# Fitting a nanobody to a charged and aromatic site

How does a binder cover a surface where charges sit among aromatic rings? Rings offer broad faces for packing, but burying a charge strips away its water, which is costly unless a partner takes the water's place. Our target, a twin-arginine translocation pathway signal protein from Sphingomonadales, poses this problem across a patch of helices and loops.

Target sequence: MQDIIDTPVNRRGLLGAGIFGGLALAAGGTSVAAPLIPAPRLRPEVRQRALAAMSRHIGRIKHRDLIGICDFDDPSATPRFHLLDVASGKVDSLLVAHGRGSDPAHTGWLKRFSNEVGSAASSSGAFVTAEEYYGNHGRSRRIDGLDPTNSNARSRAVVIHGAWYAERQMIAQHGKLGRSEGCFAFGSSDLAQVMARLGPGRLIYADKVDRA

Starting nanobody (VHH): EVQLVESGGRLVRTGGSLRLSCAASGYTGNVLRLGWFRQAPGKEREVVAAIEAADGITWYADSVKGRFTISRDNAKNTVYLQMNSLKPEDTAVYYCAREVRIKLSSGTPEHKFYWGQGTQVTVSS

This is the structural model for those sequences.
């Protein structure tokens, strides 16, 4: 059991920091630069690798209709975590932070993966979602690594959690998100969607596929 | 045991300024982030400002950007919040917090949040 001081103040403060009512990202303000920045999309080669990962790990995945796919070849300022509805092909794309050990200079671009304990890096490969819990970052979901590249996910406490440094305001202020210690960190409204849709027994696939 | 103590909260008029301080004692961990939160009556606690320990990148809530400044003095183990152009809606209990990386007995890194007990800021019209 994690030694998490889960005071009402911490949980409420983190939830308030997520600003459910202050969701400026969803406030409907039209970005002035929208036509100059291509809409994020799930690249076919990353999608193909995620579907292959589903096939390889079919015995560990209980629910196969929705896949979380993180394309770490995109910068943190781009919605790069994709929720793919397998039957319809519909994709919802979300902002997600990466680990500081993957981007030590904080460029906003993931440079490397690591499975090493203490690296603070994001890791690649297939994960399966597991139990929900409340921790220092509030509502969170554990994930288990299914590949040699991320086999330490549970022991490293790599989880899905919320973070103020993954809010769209970070992009407005700095052109990039803050960094986690290897977790998949989301802004509050995005976290709510992820927690609702990626319940336990579902695949997350993370990769960095160099663009052709 | 890490203890955070806020000070500097008081009654101030609209347009006024305040400087909050948060002194830490007993610290032995690797600090990742330092921040100020506030909670107004009937509202949830919200982050106001934060600073990344490693590279000094700051973050501000939209409601305070341009008016508030977070800073730190590592020699004094203290974080500050300079609050200018105060408004009645800034009335709240202000809390400082630190996110610290610690190692569990297993050797696995873990994050722990430390909170102060809060300091009251009241902005009168």
């Amino acid at each position: 059991m994690q030694d998490i001081i889960d005071t009402p103040v911490n949980r409420r403060g983190l939830l308030g920091a997520g600003i459910f009512g202050g969701l400026a990202l969803a406030a409907g303000g039209t970005s002035v630069a929208a036509p100059l920045i291509p809409a994020p999309r799930l690249r076919p080669e990353v999608r193909q690798r995620a579907l292959a990962a589903m096939s390889r790990h079919i015995g560990r995945i209980k629910h196969r209709d929705l896949i979380g796919i993180c394309d770490f070849d995109d910068p943190s300022a781009t919605p790069r975590f994709h929720l793919l509805d397998v039957a319809s092909g519909k994709v919802d794309s979300l902002l997600v932070a990466h680990g500081r050990g993957s981007d030590p200079a904080h460029t906003g671009w993931l440079k490397r993966f690591s499975n090493e304990v203490g690296s603070a890096a994001s890791s690649s490969g297939a994960f399966v979602t597991a139990e929900e819990y409340y921790g220092n970052h509030g509502r969170s979901r554990r994930i288990d690594g299914l590949d040699p590249t991320n086999s330490n996910a549970r022991s490293r406490a790599v989880v899905i959690h919320g973070a103020w440094y993954a809010e769209r305001q970070m992009i407005a202020q700095h052109g990039k998100l803050g960094r986690s210690e290897g977790c998949f960190a989301f802004g509050s409204s995005d976290l709510a969607q992820v927690m609702a849709r990626l319940g336990p027994g579902r695949l997350i696939y993370a990769d960095k596929v160099d663009r052709a | 045991e890490v203890q955070l103590v806020e000070s500097g909260g008081r009654l101030v008029r609209t347009g006024g300024s305040l400087r909050l301080s948060c002194a830490a004692s007993g610290y032995t961990g690797n600090v990742l982030r330092l921040g100020w939160f506030r909670q107004a009556p009937g509202k949830e606690r919200e982050v106001v400002a934060a600073i990344e320990a490693a590279d000094g990148i700051t973050w501000y809530a939209d409601s305070v950007k341009g008016r508030f400044t977070i800073s730190r003095d590592n020699a004094k183990n203290t974080v500050y919040l300079q609050m200018n152009s105060l408004k009645p809606e800034d009335t709240a209990v202000y809390y400082c917090a630190r996110e610290v990386r610690i190692k569990l007995s297993s050797g696995t890194p873990e994050h722990k949040f430390y909170w102060g007990q809060g300091t009251q800021v009241t902005v009168s019209s």

Numbering is sequential along each chain, with no antibody scheme. Target residues are always labelled as such; all others belong to the binder.

The nanobody has three binding loops. At the start, CDR1 and CDR2 rest against target Trp164, CDR2 pairs acidic side chains with target Arg100 and Arg179, and CDR3 meets target Asn136, His137 and Glu181.

Each variant is made from, and compared with, the best design so far, called the baseline. Every structure and every gain, loss or tie here is computed rather than measured. Edits come in groups, so an outcome belongs to the whole group.

## Ile57→Leu, Pro109→Tyr and His111→Leu

Do these edits make the nanobody stickier to the target?

Result: Yes, it is predicted to be stickier, and this variant becomes the baseline.

In CDR3, Pro109 only grazes target Val117 and Gly118, whereas the larger Tyr109 lies against them. Leu111 gives up target His137 but retains contact with target Glu181 and a backbone hydrogen bond to target Asn136. In CDR2, Leu57 meets target His174 as isoleucine does. The binder shifts, and Arg101 gains packing and a hydrogen bond at the backbone of target Gly118. Fuller coverage of that loop plausibly helps.

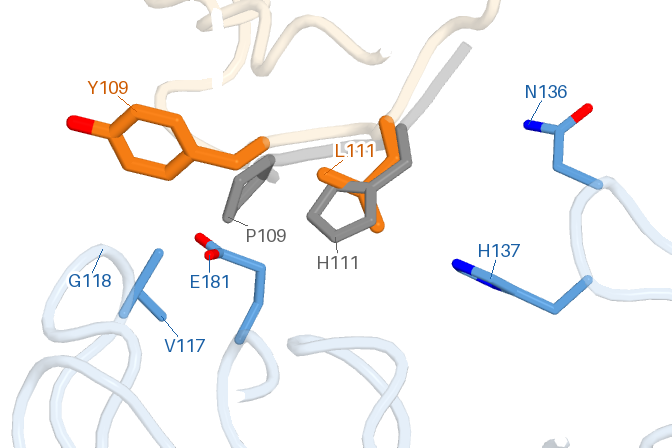
His111→Leu and Pro109→Tyr near target Val117, Gly118, His137 and Glu181, with old side chains gray, new ones orange and target residues blue. Each close-up shows one of several predicted models, with close polar atoms joined by dashes; the discussion ignores those that don't recur across predictions.

## Asn30→Gln, Leu32→Tyr and Arg101→Asn

True or false: this combination strengthens binding.

Result: False; predicted binding gets weaker, and the baseline stays.

Short, neutral Asn101 loses arginine's salt bridge to target Glu181 and its hold on target Gly118. In CDR1, Tyr32 adds contact with target Arg100, while Gln30 loses a faint one. As the pose moves, Asp55 loses its salt bridge to target Arg179, and Glu99 its hydrogen bond to target His137. The extra packing apparently cannot repay these polar losses.

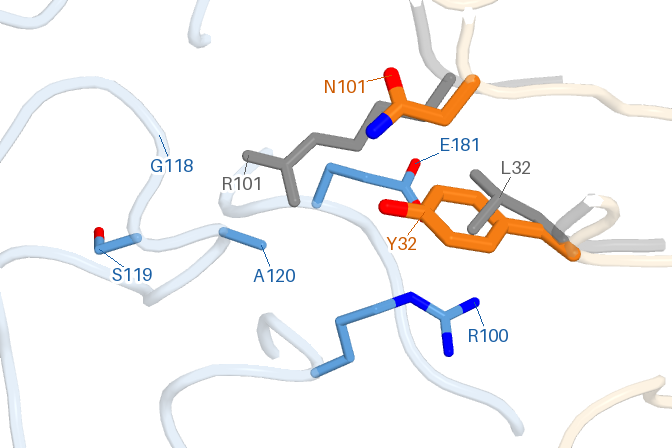
Arg101→Asn and Leu32→Tyr beside target Arg100, Gly118 and Glu181.

## Leu32→His, Thr58→Tyr and Leu111→Tyr

Is binding worse or better with these three edits?

Result: Far worse, by prediction, so none is kept.

In the baseline, both leucines touch target Glu181, and the backbone of Thr58 in CDR2 hydrogen-bonds to target His174. Three new rings may crowd these spots, but the variant cannot be placed reliably on the target, so its contacts are unknown.

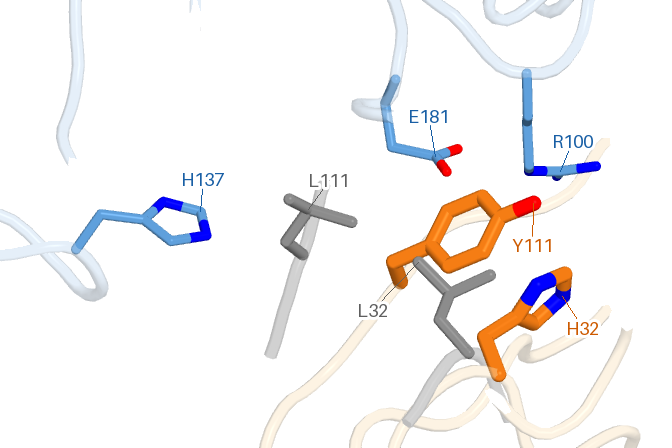
Leu111→Tyr and Leu32→His, laid onto the baseline's pose, near target Arg100, His137 and Glu181.

## Leu57→Tyr, Arg101→Ile and Phe113→Leu

Is it true that these edits would leave binding unaffected?

Result: No, binding is expected to drop sharply. The baseline stands.

No dependable pose emerges. Isoleucine cannot reproduce the salt bridge from Arg101 to target Glu181, and Leu113 lacks the ring that CDR3 sets against target Asn136 and His137. Either loss could matter, as could the bulk of Tyr57 beside target His174.

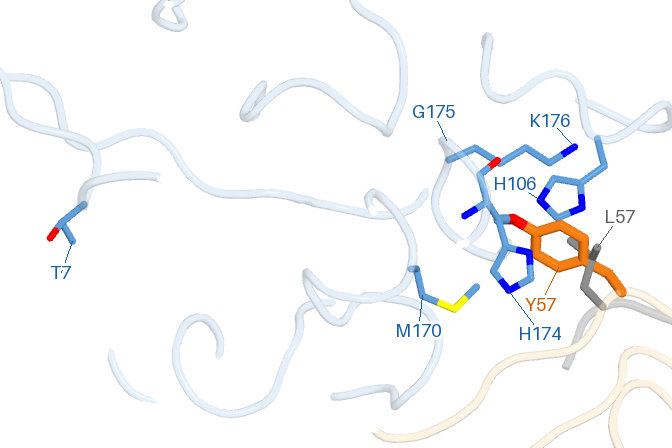
Leu57→Tyr with target His106, Met170, His174 and Lys176.

## Ala54→Tyr and Leu111→Pro

Does this pair undermine what the baseline already does well?

Result: No, it builds on it, improving predicted binding. Both edits join the baseline.

Ala54 in CDR2 scarcely reaches target Arg179; in the adjusted pose, Tyr54 rests against target Arg100. An aromatic ring generally suits arginine's flat, positive end. Pro111 trades target Glu181 for target His137 and keeps the backbone hydrogen bond to target Asn136. Proline may also steady CDR3.

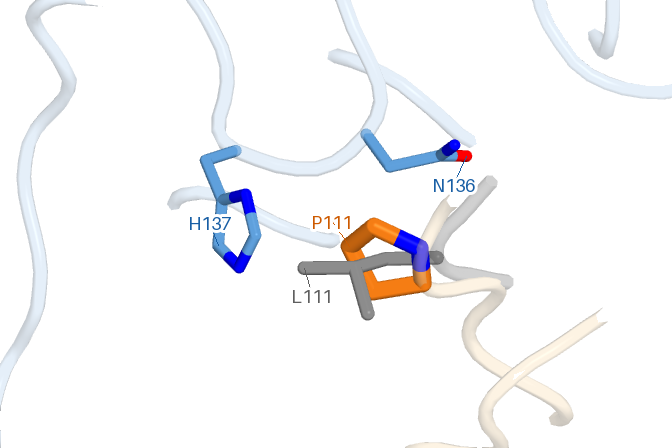
Leu111→Pro beside target Asn136 and His137, with the old binder laid onto the new pose.

## Arg33→Val, Leu57→Ser and Trp59→Tyr

In which direction do these edits push binding?

Result: Steeply downward in the prediction, and they are set aside.

All three shrink side chains that cover the target's helices. Arg33 in CDR1 lies against target Trp164 and Tyr165, Leu57 against target His174, and Trp59 in CDR2 across target Trp164, Gln169, Met170 and Gln173. Smaller replacements probably leave gaps, although there is no trustworthy pose to confirm it.

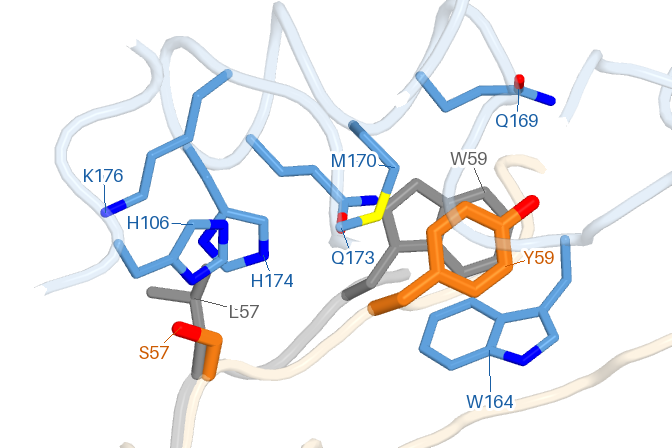
Trp59→Tyr and Leu57→Ser near target Trp164, Met170, Gln173 and His174.

## Arg101→Asn, Lys112→Phe and Phe113→Leu

Do these CDR3 edits make the binder stickier?

Result: No, it is modelled as less sticky, so the baseline holds.

Asn101 hydrogen-bonds to target Glu181, but the salt bridge and the contacts with target Gly118 disappear. Leu113 loses phenylalanine's packing against target Asn136 and His137. In the shifted pose, Phe112 meets target Asn136 more fully than lysine does, and Pro111 reaches target Glu181, seemingly too little compensation.

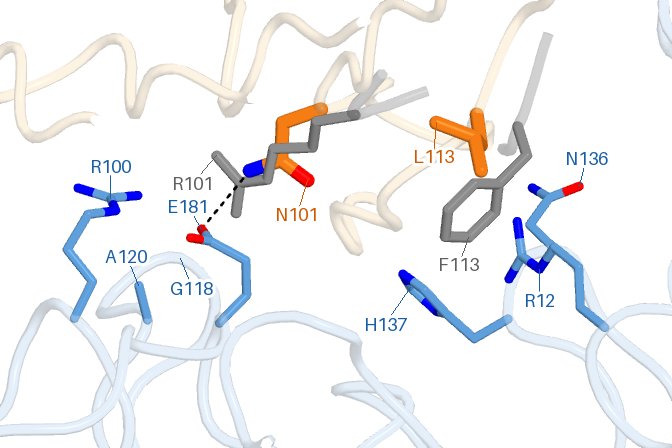
Arg101→Asn and Phe113→Leu with target Gly118, Asn136, His137 and Glu181.

## Glu99→His and Lys112→Leu

True or false: this pair strengthens binding.

Result: False; computed binding gets much weaker, and neither edit is kept.

Glu99 in CDR3 hydrogen-bonds to target His137, which His99 merely brushes. Position 112 stays at the fringe of target Asn136 with either side chain. The lost bond and an accompanying shift in pose are likely contributors, though the contacts hardly explain so large a fall.

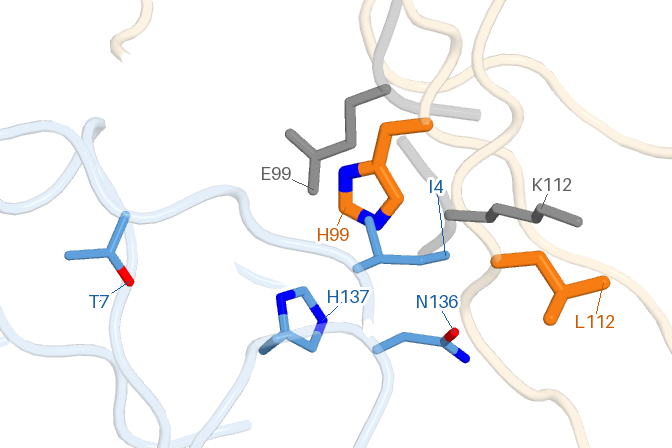
Lys112→Leu and Glu99→His near target Asn136 and His137.

## Leu32→His, Arg33→Met and Phe113→Trp

Is binding worse or better with this set?

Result: It is predicted to be much worse. The baseline remains.

Met33 keeps target Trp164 but loses target Tyr165 and arginine's hydrogen bond to the backbone of target Arg179. His32 leaves target Glu181 for target Tyr165. Trp113, despite its size, only skims target Asn136 and loses target His137. The binder moves, giving Glu52 a salt bridge to target Arg179 while Arg101 exchanges its hold on target Gly118 for packing against target Glu181. The fit seems to suffer in both CDR1 and CDR3.

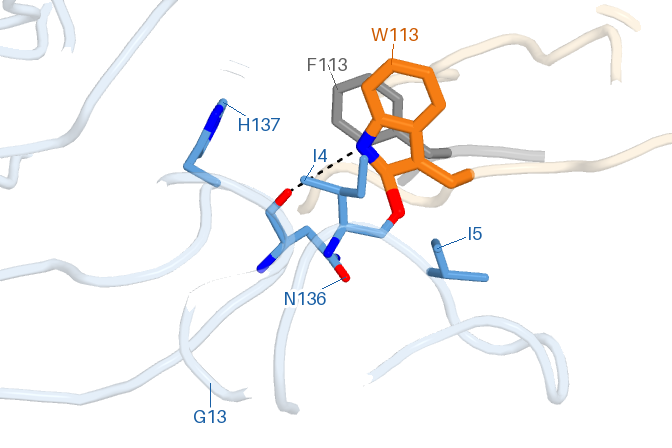
Phe113→Trp beside target Asn136 and His137.

## Leu32→Trp, Gly107→Val and Pro111→Gln

Is it true that this combination would leave binding unaffected?

Result: No, predicted binding drops a long way, and the variant is discarded.

Several contacts actually appear: Trp32 reaches target Arg100, Val107 in CDR3 settles against target Val117, Gln111 hydrogen-bonds to target His137 and Glu181, and Glu52 pairs with target Arg179. However, the pose shifts and Glu99 loses its bond to target His137. The contacts alone do not account for the outcome; replacing glycine and proline may disturb the loop's shape.

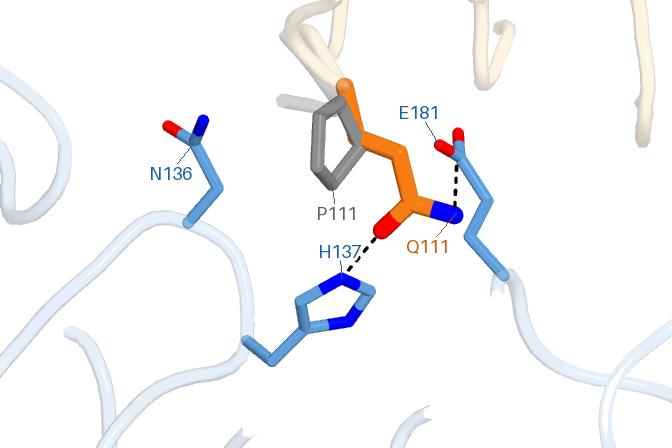
Pro111→Gln with target Asn136, His137 and Glu181.

## Leu32→Phe, Arg33→Ile and Ile102→Leu

Do these edits undermine what the baseline does well?

Result: Yes, they severely undermine predicted binding and are dropped.

The variant finds no convincing placement. Ile102 in CDR3 has no steady contact to lose, so suspicion falls on CDR1. Branched Ile33 may fail to span target Trp164 and Tyr165 as arginine does, and Phe32 may fit less well than leucine beside target Glu181.

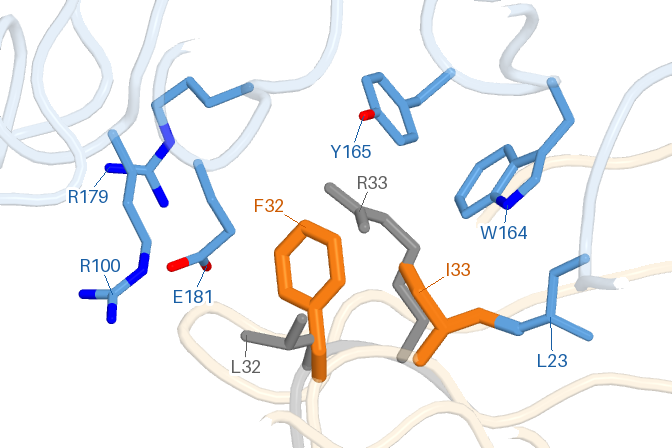
Arg33→Ile and Leu32→Phe near target Trp164, Tyr165, Arg179 and Glu181.

## Tyr54→Arg, Thr108→Val and Phe113→Val

In which direction does this trio push binding?

Result: Far downward, as computed, leaving the baseline in place.

Arg54 loses tyrosine's contact with target Arg100, perhaps because like charges repel. Small Val113 gives up target His137 and hardly reaches target Asn136. Val108 in CDR3 keeps threonine's contact with target Ser155 and adds target Arg156, apparently without offsetting those losses.

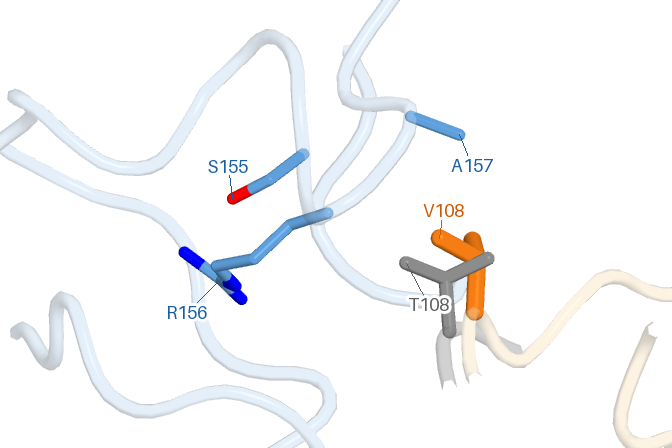
Thr108→Val beside target Ser155, Arg156 and Ala157.

## Leu32→Ile, Arg33→Tyr and Glu52→Asp

Do these edits make the nanobody stickier?

Result: Yes, stickier in the prediction. All three enter the baseline.

In the outgoing baseline, Glu52 makes only glancing contacts. With a shift in pose, the shorter Asp52 forms salt bridges to both target Arg100 and Arg179. Tyr33 preserves arginine's packing against target Trp164 and Tyr165 and its hydrogen bond to the backbone of target Arg179, while Ile32 still meets target Glu181. Better charge pairing, with less positive charge near the target's arginines, is a reasonable explanation.

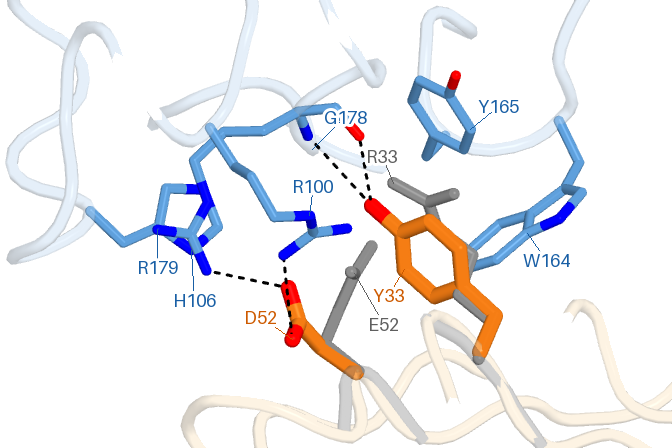
Arg33→Tyr and Glu52→Asp near target Arg100, Trp164, Tyr165 and Arg179, with the old binder laid onto the new pose.

## Asp55→Arg and Trp59→Ser

True or false: these CDR2 edits strengthen binding.

Result: False; binding is expected to weaken greatly, so the baseline stays.

Asp55 hydrogen-bonds to target His106 and pairs with target Arg179, which an arginine would tend to repel. Serine removes the broad ring covering target Trp164, Met170 and Gln173. Both changes could hurt, but the variant's pose is too uncertain to interpret.

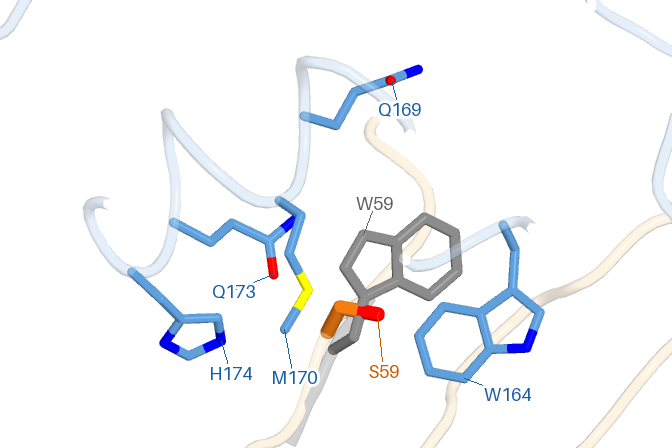
Trp59→Ser, laid onto the baseline's pose, near target Trp164, Met170 and Gln173.

## Tyr33→His and Tyr54→Ser

Is binding worse or better with both tyrosines replaced?

Result: Neither; predicted binding is about the same, and the baseline is retained.

His33 still lies against target Trp164 and Tyr165, though without the hydrogen bond to target Arg179. Ser54 replaces ring packing with hydrogen bonds to target Arg100 and Arg179, while Tyr109 loses touch with target Val117. The gains and losses appear to cancel.

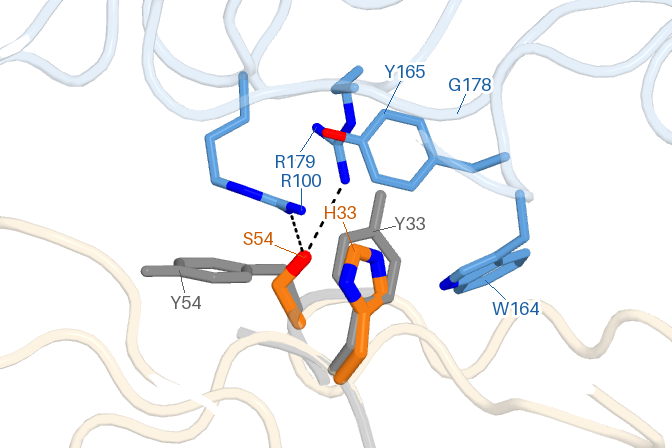
Tyr33→His and Tyr54→Ser with target Arg100, Trp164, Tyr165 and Arg179.

## The resulting design

The best design overall is the variant that introduces Leu32→Ile, Arg33→Tyr and Glu52→Asp, and it also carries Ala54→Tyr, Ile57→Leu, Pro109→Tyr and, by way of leucine, His111→Pro. Its predicted binding is far better than the starting nanobody's, and its interface is modelled with confidence.

Final sequence: EVQLVESGGRLVRTGGSLRLSCAASGYTGNVIYLGWFRQAPGKEREVVAAIDAYDGLTWYADSVKGRFTISRDNAKNTVYLQMNSLKPEDTAVYYCAREVRIKLSSGTYEPKFYWGQGTQVTVSS

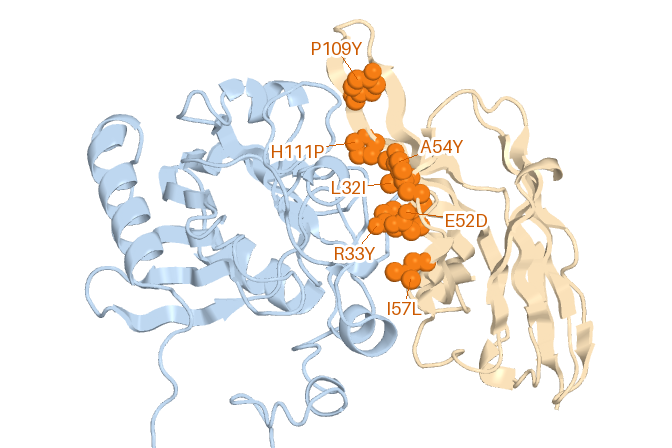
The final complex, with the target pale blue, the binder pale orange and side chains that differ from the start as orange spheres.

## What this target wants from a binder

Although no edit is tested alone, the predictions favor broad, flat side chains over the target's helices: Trp59 against target Trp164 and Met170, and tyrosine or histidine at position 33 across target Trp164 and Tyr165. Leu57 covers target His174 nearby.

They also favor complementary polar groups. Asp52 and Asp55 face the target's arginines, with tyrosine or serine at position 54, while Arg101 pairs with target Glu181 and Glu99 with target His137. Along the target's loops, the preferred packing comes from isoleucine or leucine at position 32, together with Tyr109, Pro111 and Phe113.

The predictions disfavor variants with rings at position 32, aliphatic side chains at 33, positive charge at 54 or 55, or replacements for Trp59, Glu99, Arg101 or Phe113. Added contacts look most promising when they leave this core intact.